# Nanobody design against YusV

The target is the siderophore transport system ATP-binding protein YusV from Bacillaceae.

Target sequence: MMELHNVSFSYSKQQPLIDKLSGSIRLGHITSIVGPNGSGKSTMLSLLARQLHVQQGYTTLYKKNIDTYSLKNWAKQLAIVYQQNDVAHEFTIKSLVKYGRFPYQNRFRSWKKEDEQAVEEALAMTGLDTMANKSLLQLSGGERQRVWLALSLAQQTPILLLDEPTTYLDLYHQFELLDLIEGLKREQGKTIVMVLHDLNQALQYSDDLWVMKEGSLVAAGNVQDVLTTSLVEDVFCVRARIDKGSEGTRPLLIPTGKVSREGV

Starting nanobody, numbered sequentially along the chain: QVQLVESGGGLVQAGGSLRLSCAASGIIFRHYSMAWYRQDPGKQRALVARIYYRGATIYDDSVKGRFTISRDNAKNTVHLQMNSLKPEDTAVYYCNARLVSLGLEYWGQGTQVTVSS

Backbone model:
Amino acid sequence: MMELHNVSFSYSKQQPLIDKLSGSIRLGHITSIVGPNGSGKSTMLSLLARQLHVQQGYTTLYKKNIDTYSLKNWAKQLAIVYQQNDVAHEFTIKSLVKYGRFPYQNRFRSWKKEDEQAVEEALAMTGLDTMANKSLLQLSGGERQRVWLALSLAQQTPILLLDEPTTYLDLYHQFELLDLIEGLKREQGKTIVMVLHDLNQALQYSDDLWVMKEGSLVAAGNVQDVLTTSLVEDVFCVRARIDKGSEGTRPLLIPTGKVSREGV
Amino acid sequence: QVQLVESGGGLVQAGGSLRLSCAASGIIFRHYSMAWYRQDPGKQRALVARIYYRGATIYDDSVKGRFTISRDNAKNTVHLQMNSLKPEDTAVYYCNARLVSLGLEYWGQGTQVTVSS
């Protein structure tokens, strides 16, 4: 379990963005965080990653407060793929992906064959192995996103966080990426936490769902139990029906129109 | 390879202002949290202010309302605006860059701030 205990955080003192939030992330499962823009999704991911420090409460991993992990030991537990990534002018694809091995380096451990293997595997898994010597400046936005994913895979952590990983990808590449992520969970037992905007992607690819609205966790649990038409209408202001499909298939959410937001 | 270069320190009278700057090179600046620490003789470095990669800030209670940390991701710089300076603010100030996701942390060489009464 990765658990949050009454966690609070704000960018200003007027109103906390996250206020006394408690919740659980099941290890070895895919949890997707959904909600309207401005609901606190990326902030929540940053708090889980220790990229932001909680102002109240605490977070645990394996029943240990995450703040007690050393920087290097934490970087061996959890990797993150950011939504917005800079272009690194002096990097080739392979040279950037090698940064994923930095948590394993120290004055007594030099670069080993296992580090090279981790980098080669990460490049292969993301379809970048034949392009490894290309400059990042030569890549499309989607190709650059795959490089940052490869960096995180080379880290070989049990937990992987992804901040809107399908944004700016066409439909084919969105499925390609999500299939890769599902394979990491299925074949390697990885714990995945990702922020998604597309509710059908969350329905198809998630085990659990966290629904955020206005800085609060308004629903959490198994994706098929949480994602109801009334929740979609209340949280996203979209009228929809859910097609349950046949036995053994995932349900499909079919949006049918907008609903006026409360007060307008 | 990685360099954090501080500037803007110096001598100032109480009640005055200074603006510290830190220029970063050799890092993927946007993803780092940036901070200013101070060190008094014989003591450990203490956090003065931190700005996270998404812009959130925290301040030590003794400087809250007087100091403002900011960052410019286009220029790879972080700044500390120090207003209403007191003799107690006299210290060496260090720039810090931390990337938690890769377990990386770097320090500048420090810049002296001296506030005379």

All complexes here are computed models, and the binding outcomes drawn from them are predictions, not measurements.

Trial 1. Four binder replacements, histidine 31 to tyrosine, tyrosine 52 to phenylalanine, leucine 102 to tryptophan and glycine 103 to valine, are predicted to diminish binding sharply. In the starting design, His31 in CDR1 hydrogen bonds to target Gln84 and Asn85, Tyr52 in CDR2 lies against target Gln51 and Leu52, and Leu102 in CDR3 fits among target Tyr99, Leu151 and Gln155. The added bulk may crowd the interface, but the variant cannot be placed reliably, so the cause is uncertain.

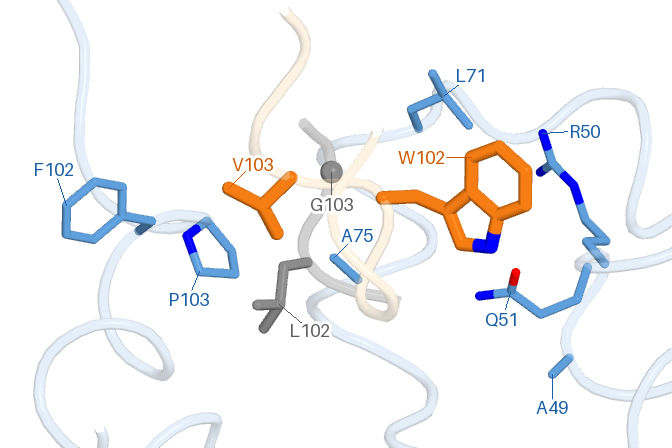
Binder leucine 102 to tryptophan and glycine 103 to valine near target Leu71, Ala75 and Phe102, with old side chains gray, new ones orange and target residues blue. In every panel, a dashed line is a polar contact in that particular model; the text counts only contacts that most of the models share.

Trial 2. Changing tyrosine 53 to isoleucine, arginine 54 to glycine, leucine 102 to proline and glycine 103 to alanine is predicted to diminish binding greatly. The new CDR2 side chains cannot reproduce Tyr53's hydrogen bond to target Ser46 or Arg54's salt bridge with target Asp163, and proline may distort CDR3. No dependable complex emerges, and the starting sequence remains the working design.

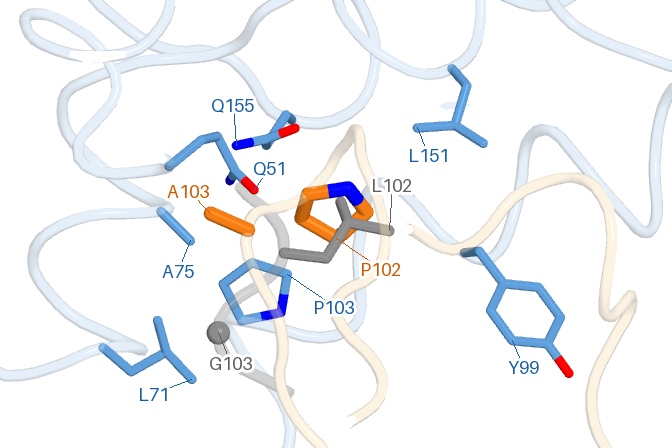
Binder leucine 102 to proline and glycine 103 to alanine, with target Tyr99, Leu151 and Gln155.

Trial 3. Alanine 56 to asparagine, in CDR2, is predicted to boost binding. Both side chains rest against target Phe9 and Tyr11, so local contacts do not explain the gain. It may come from CDR1, where Ile28 leaves target Trp148 for target Val87 and Tyr99 and forms a main-chain hydrogen bond with target Ala88. Asn56 enters the working design.

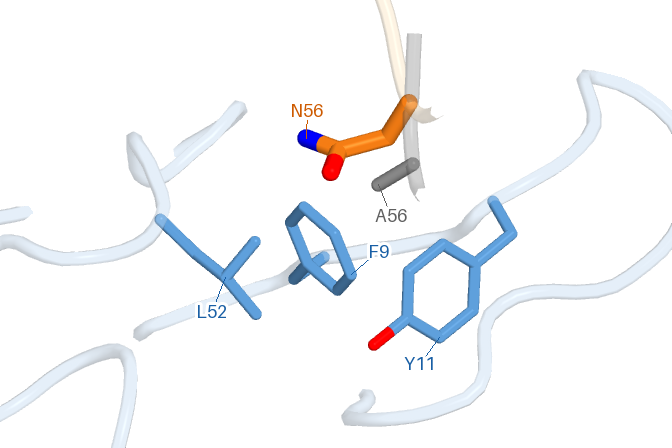
Binder alanine 56 to asparagine beside target Phe9, Tyr11 and Leu52.

Trial 4. Together, histidine 31 to leucine and tyrosine 53 to arginine are predicted to diminish binding. Position 31 trades target Tyr82 for Trp148, while Arg53 settles against that same Tyr82, which Tyr53 only grazes. The cost may lie nearby: binder Ile28 and Phe29 both lose target Val87, and the bond to target Ala88 breaks.

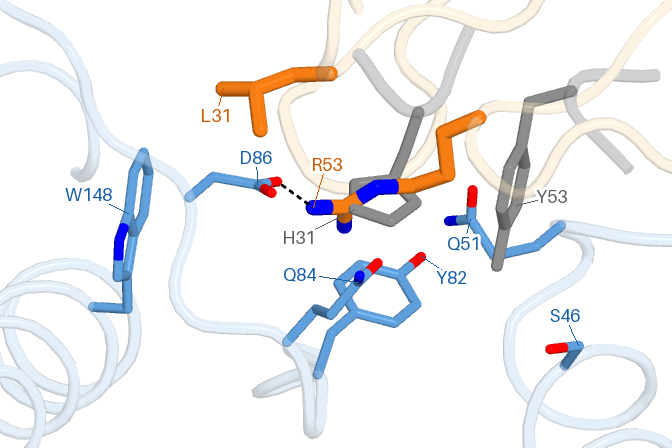
Binder tyrosine 53 to arginine and histidine 31 to leucine, with target Tyr82 and Trp148.

Trial 5. Pairing tyrosine 53 to arginine with arginine 54 to asparagine is predicted to diminish binding. Arg53 again meets target Tyr82, but the shorter Asn54 hardly reaches target Tyr11, where Arg54 both packs and hydrogen bonds. The nanobody shifts and CDR1 releases target Val87 and Ala88, losses that new contacts elsewhere apparently do not offset.

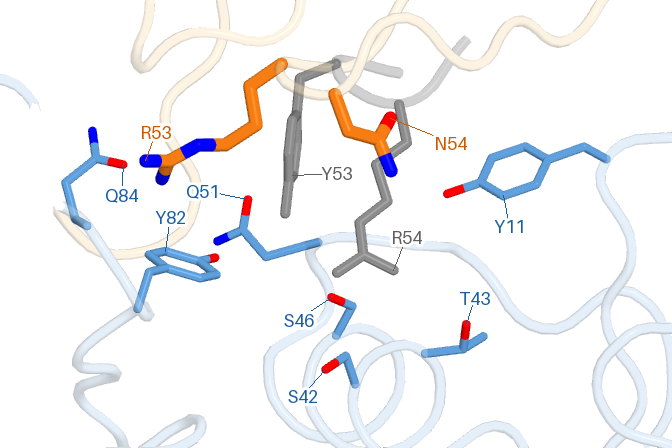
Binder tyrosine 53 to arginine and arginine 54 to asparagine, with target Tyr11, Ser46 and Tyr82.

Trial 6. The replacements are isoleucine 28 to valine, arginine 30 to lysine, tyrosine 52 to lysine and glycine 103 to asparagine, a set predicted to diminish binding severely. In the working design, Ile28 covers target Val87, Phe91 and Tyr99, and Tyr52 contacts target Gln51, Leu52 and His53. A shorter valine and a charged lysine may cover these surfaces poorly, though the variant's placement is too uncertain to tell.

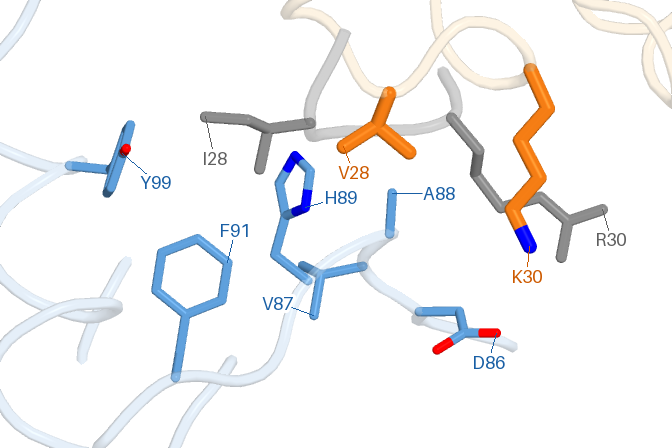
Binder isoleucine 28 to valine and arginine 30 to lysine, overlaid on the working design's pose near target Asp86, Val87 and Phe91.

Trial 7. Combining histidine 31 to tyrosine, tyrosine 52 to phenylalanine, serine 101 to glutamine and leucine 104 to tryptophan is predicted to diminish binding greatly. Beforehand, the Ser101 backbone hydrogen bonds to target Gln155 and Leu104 leans on target Phe102. Larger side chains might unseat this part of CDR3, but without a trustworthy model no single replacement can be blamed.

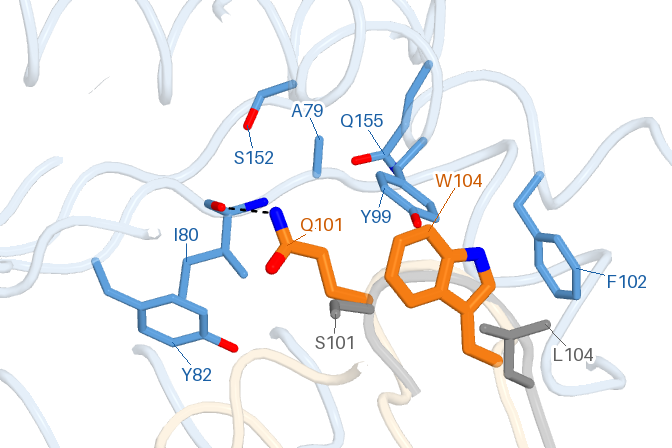
Binder serine 101 to glutamine and leucine 104 to tryptophan, with target Tyr82, Phe102 and Gln155.

Trial 8. Phenylalanine 29 to methionine with leucine 102 to isoleucine is predicted to diminish binding sharply. The Phe29 ring sits in a hydrophobic patch of target Val87, Leu96, Tyr99 and Trp148, whereas the flexible Met29 finds no lasting contact. The neighbouring bond to target Ala88 also goes. Ile102 keeps leucine's contacts with target Tyr99 and Gln155, which points to position 29 without isolating it.

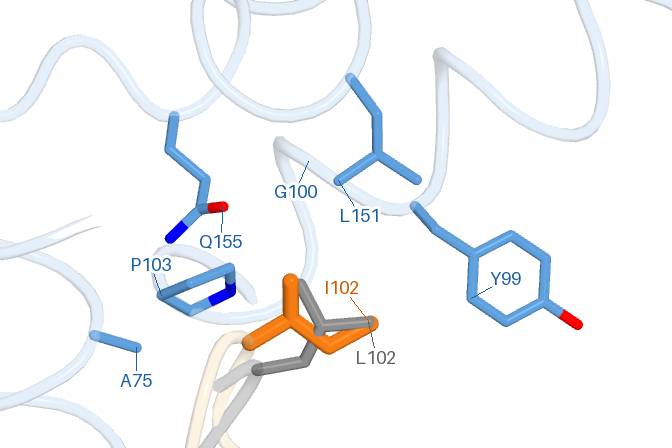
Binder leucine 102 to isoleucine among target Tyr99, Leu151 and Gln155.

Trial 9. On its own, histidine 31 to leucine is predicted to diminish binding. As in trial 4, the side chain moves from target Tyr82 to Trp148, and CDR1 loses target Val87 and Ala88. Binder Arg54 regains its salt bridge with target Asp163, seemingly too little to compensate.

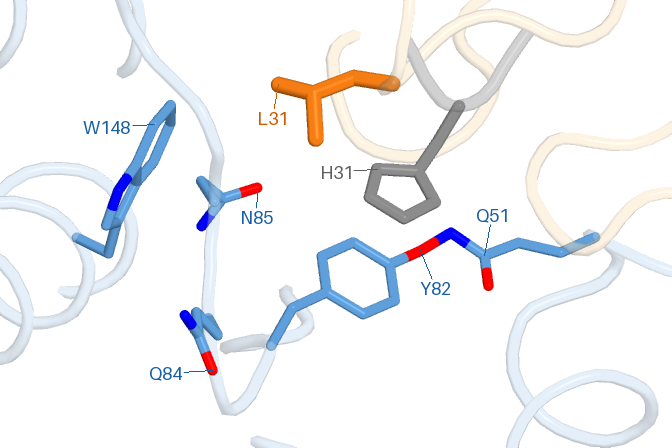
Binder histidine 31 to leucine near target Tyr82, Asn85 and Trp148.

Trial 10. Serine 33 to aspartate, in CDR1, is predicted to diminish binding greatly. Ser33 has no persistent partner, and Asp33 only brushes target Gln51, while binder Ile28 loses target Val87, Ala88 and Tyr99. A carboxylate brought near an interface without a good hydrogen bond may pay for shedding water and get little back.

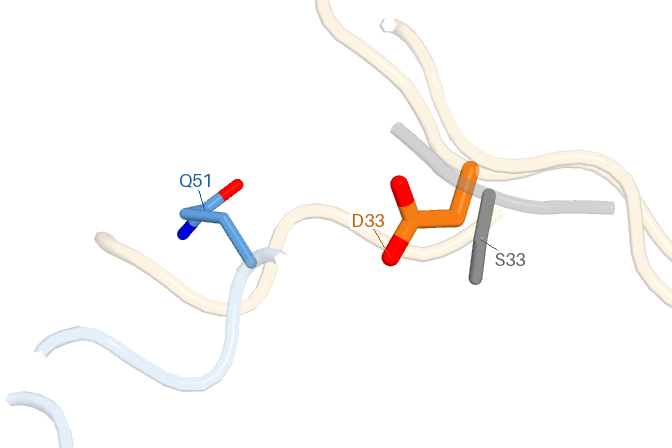
Binder serine 33 to aspartate beside target Gln51.

Trial 11. Changing asparagine 56 to glycine and valine 100 to isoleucine is predicted to diminish binding steeply. Gly56 gives up target Phe9 and scarcely meets target Tyr11. In CDR3, Ile100 keeps valine's contact with target Arg50 but loses target Leu71, despite being larger. CDR1 again lets go of target Val87 and Ala88, so all three loops may contribute.

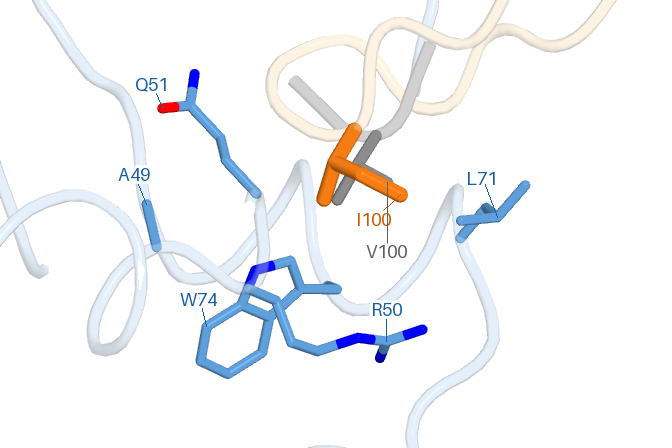
Binder valine 100 to isoleucine, with target Arg50, Leu71 and Trp74.

Trial 12. Tyrosine 53 to arginine, tested alone, is predicted to diminish binding. Arginine turns a glancing contact with target Tyr82 into packing, but binder Ile28 parts from target Val87, Ala88 and Tyr99. A local gain in CDR2 appears to be outweighed by the disturbance to CDR1.

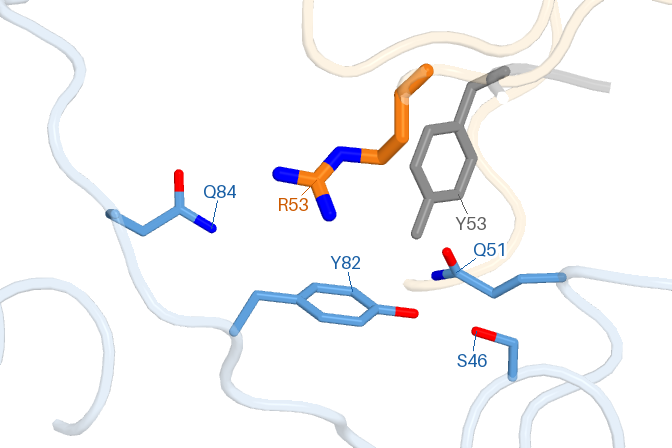
Binder tyrosine 53 to arginine near target Ser46, Gln51 and Tyr82.

Trial 13. The combination of phenylalanine 29 to leucine, tyrosine 53 to arginine, leucine 102 to asparagine and glycine 103 to threonine is predicted to diminish binding severely. Phe29 and Leu102 both lie against target Tyr99 in the working design, so shrinking one and making the other polar plausibly weakens hydrophobic packing. The variant's own contacts cannot be assigned with confidence.

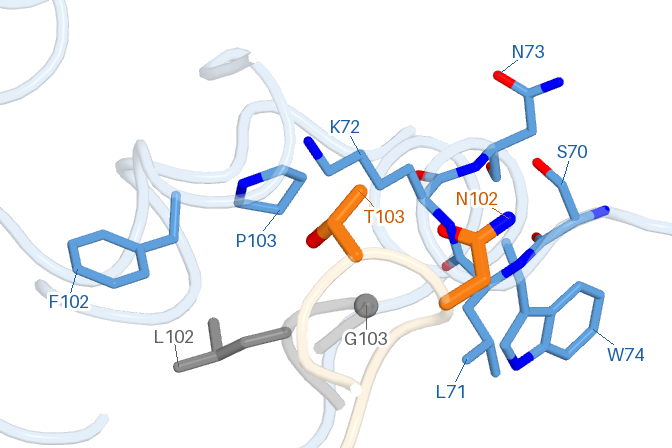
Binder leucine 102 to asparagine and glycine 103 to threonine, overlaid on the working design's pose near target Leu71, Lys72 and Phe102.

Trial 14. The combination of arginine 30 to serine, histidine 31 to leucine, tyrosine 53 to arginine and arginine 54 to asparagine is predicted to boost binding. Where Arg30 only skims target Asp86, the small Ser30 hydrogen bonds to its backbone. Leu31 meets target Trp148, and Arg53 lies on target Tyr82 while hydrogen bonding to target Asn85. Asn54 largely releases target Tyr11, but a shift of the nanobody brings its Tyr52 and Ile58 onto that ring. Binder Phe29 loses target Val87 and Leu96, and the bond to target Ala88 goes, so these contacts appear dispensable here. Ser30, the only replacement not seen earlier, may let the others settle, although no variant isolates it. All four join the working design.

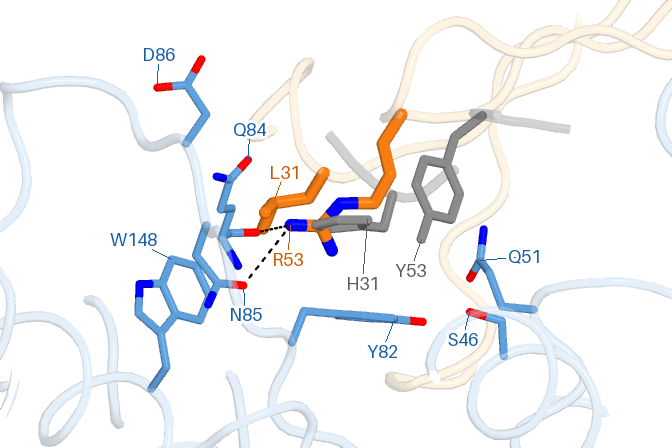
Binder tyrosine 53 to arginine and histidine 31 to leucine, with target Tyr82, Asn85, Asp86 and Trp148.

Trial 15. Tyrosine 52 to tryptophan with arginine 98 to leucine is predicted to leave binding essentially unchanged. Trp52 keeps tyrosine's packing against target Tyr11 and Leu52 and adds a hydrogen bond to the backbone of target Gln51. In CDR3, Leu98 reaches target Leu71 where Arg98 has no stable contact, but binder Glu105 loses that same partner. The effects may cancel, and the pair is not kept.

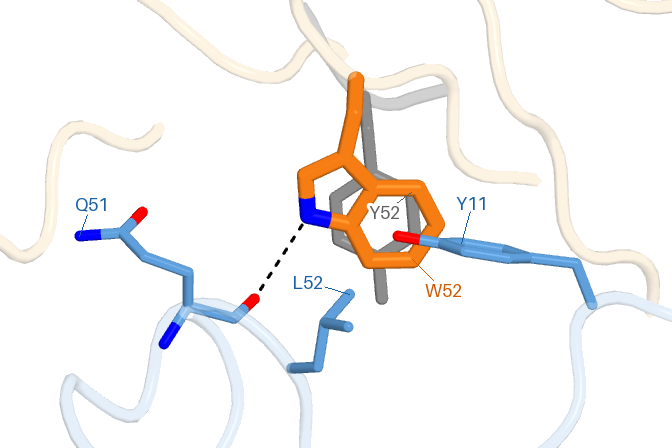
Binder tyrosine 52 to tryptophan beside target Tyr11, Gln51 and Leu52.

Trial 16. Changing tyrosine 52 to histidine and arginine 53 to tyrosine is predicted to diminish binding sharply. Both new residues hydrogen bond to target Gln51, and Tyr53 also bonds to target Ser46. However, binder positions 52 and 58 come off target Tyr11, and arginine's contacts with target Tyr82 and Asn85 disappear. These seem to matter more than the added hydrogen bonds.

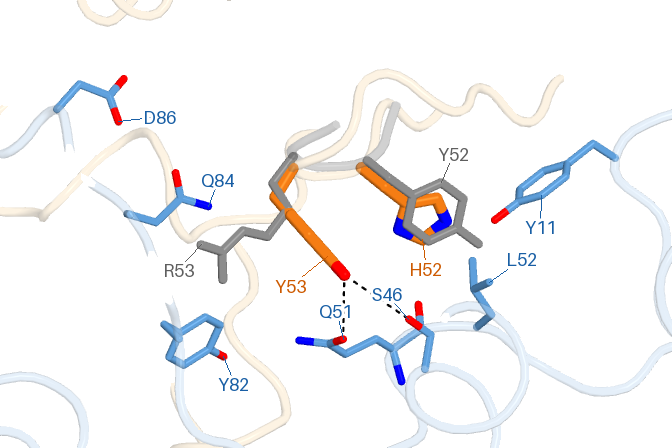
Binder arginine 53 to tyrosine and tyrosine 52 to histidine, with target Tyr11, Gln51 and Tyr82.

Trial 17. Serine 33 to aspartate with arginine 98 to leucine is predicted to boost binding. Asp33 hydrogen bonds to target Gln51, which Ser33 only grazes, and Leu98 replaces an unengaged arginine with nonpolar packing against target Leu71. The contrast with trial 10 suggests that the shifted pose gives the carboxylate a partner, but the two replacements cannot be credited separately. Both are carried forward.

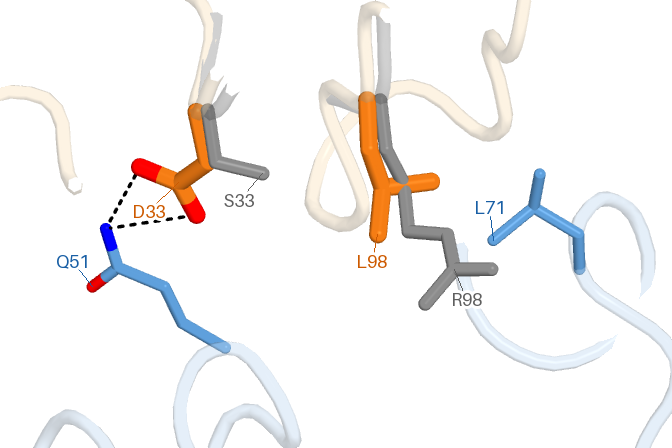
Binder arginine 98 to leucine and serine 33 to aspartate, with target Gln51 and Leu71.

The best design overall is that of trial 17, carrying Ser30, Leu31, Asp33, Arg53, Asn54, Asn56 and Leu98. Together these are predicted to boost binding greatly over the start, and the interface is modelled with confidence.

Final sequence: QVQLVESGGGLVQAGGSLRLSCAASGIIFSLYDMAWYRQDPGKQRALVARIYRNGNTIYDDSVKGRFTISRDNAKNTVHLQMNSLKPEDTAVYYCNALLVSLGLEYWGQGTQVTVSS

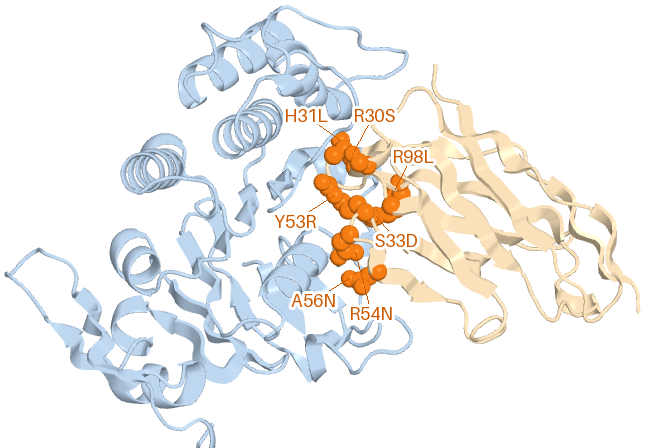
The whole final complex, with the target pale blue, the binder pale orange and side chains that differ from the start as orange spheres.

The predictions favor a binder that covers YusV's nonpolar surfaces with all three loops. In CDR1, aliphatic Ile28 sits on target Val87, Phe91 and Tyr99, and Leu31 on target Trp148. In CDR2, a large aromatic residue at 52 joins Asn56 and Ile58 around target Tyr11. CDR3 uses medium-sized hydrophobic side chains: Leu98 and Val100 against target Leu71, Leu102 against target Tyr99 and Leu151, and Leu104 against target Phe102.

The favored polar side chains are a small Ser30 at the backbone of target Asp86, an acidic Asp33 at target Gln51 and a long Arg53 reaching target Asn85. Backbone hydrogen bonds also link binder Thr57 and Tyr59 to target Ser12, and binder Ser101 to target Gln155. Context matters, since binder Leu31, Asp33 and Arg53 are each predicted to diminish binding when introduced alone into an earlier design.

The predictions disfavor giving up packing around target Tyr11 for extra hydrogen bonds. They also disfavor the tested combinations that replace binder Phe29, Leu102 or Gly103, although none of those positions is changed alone.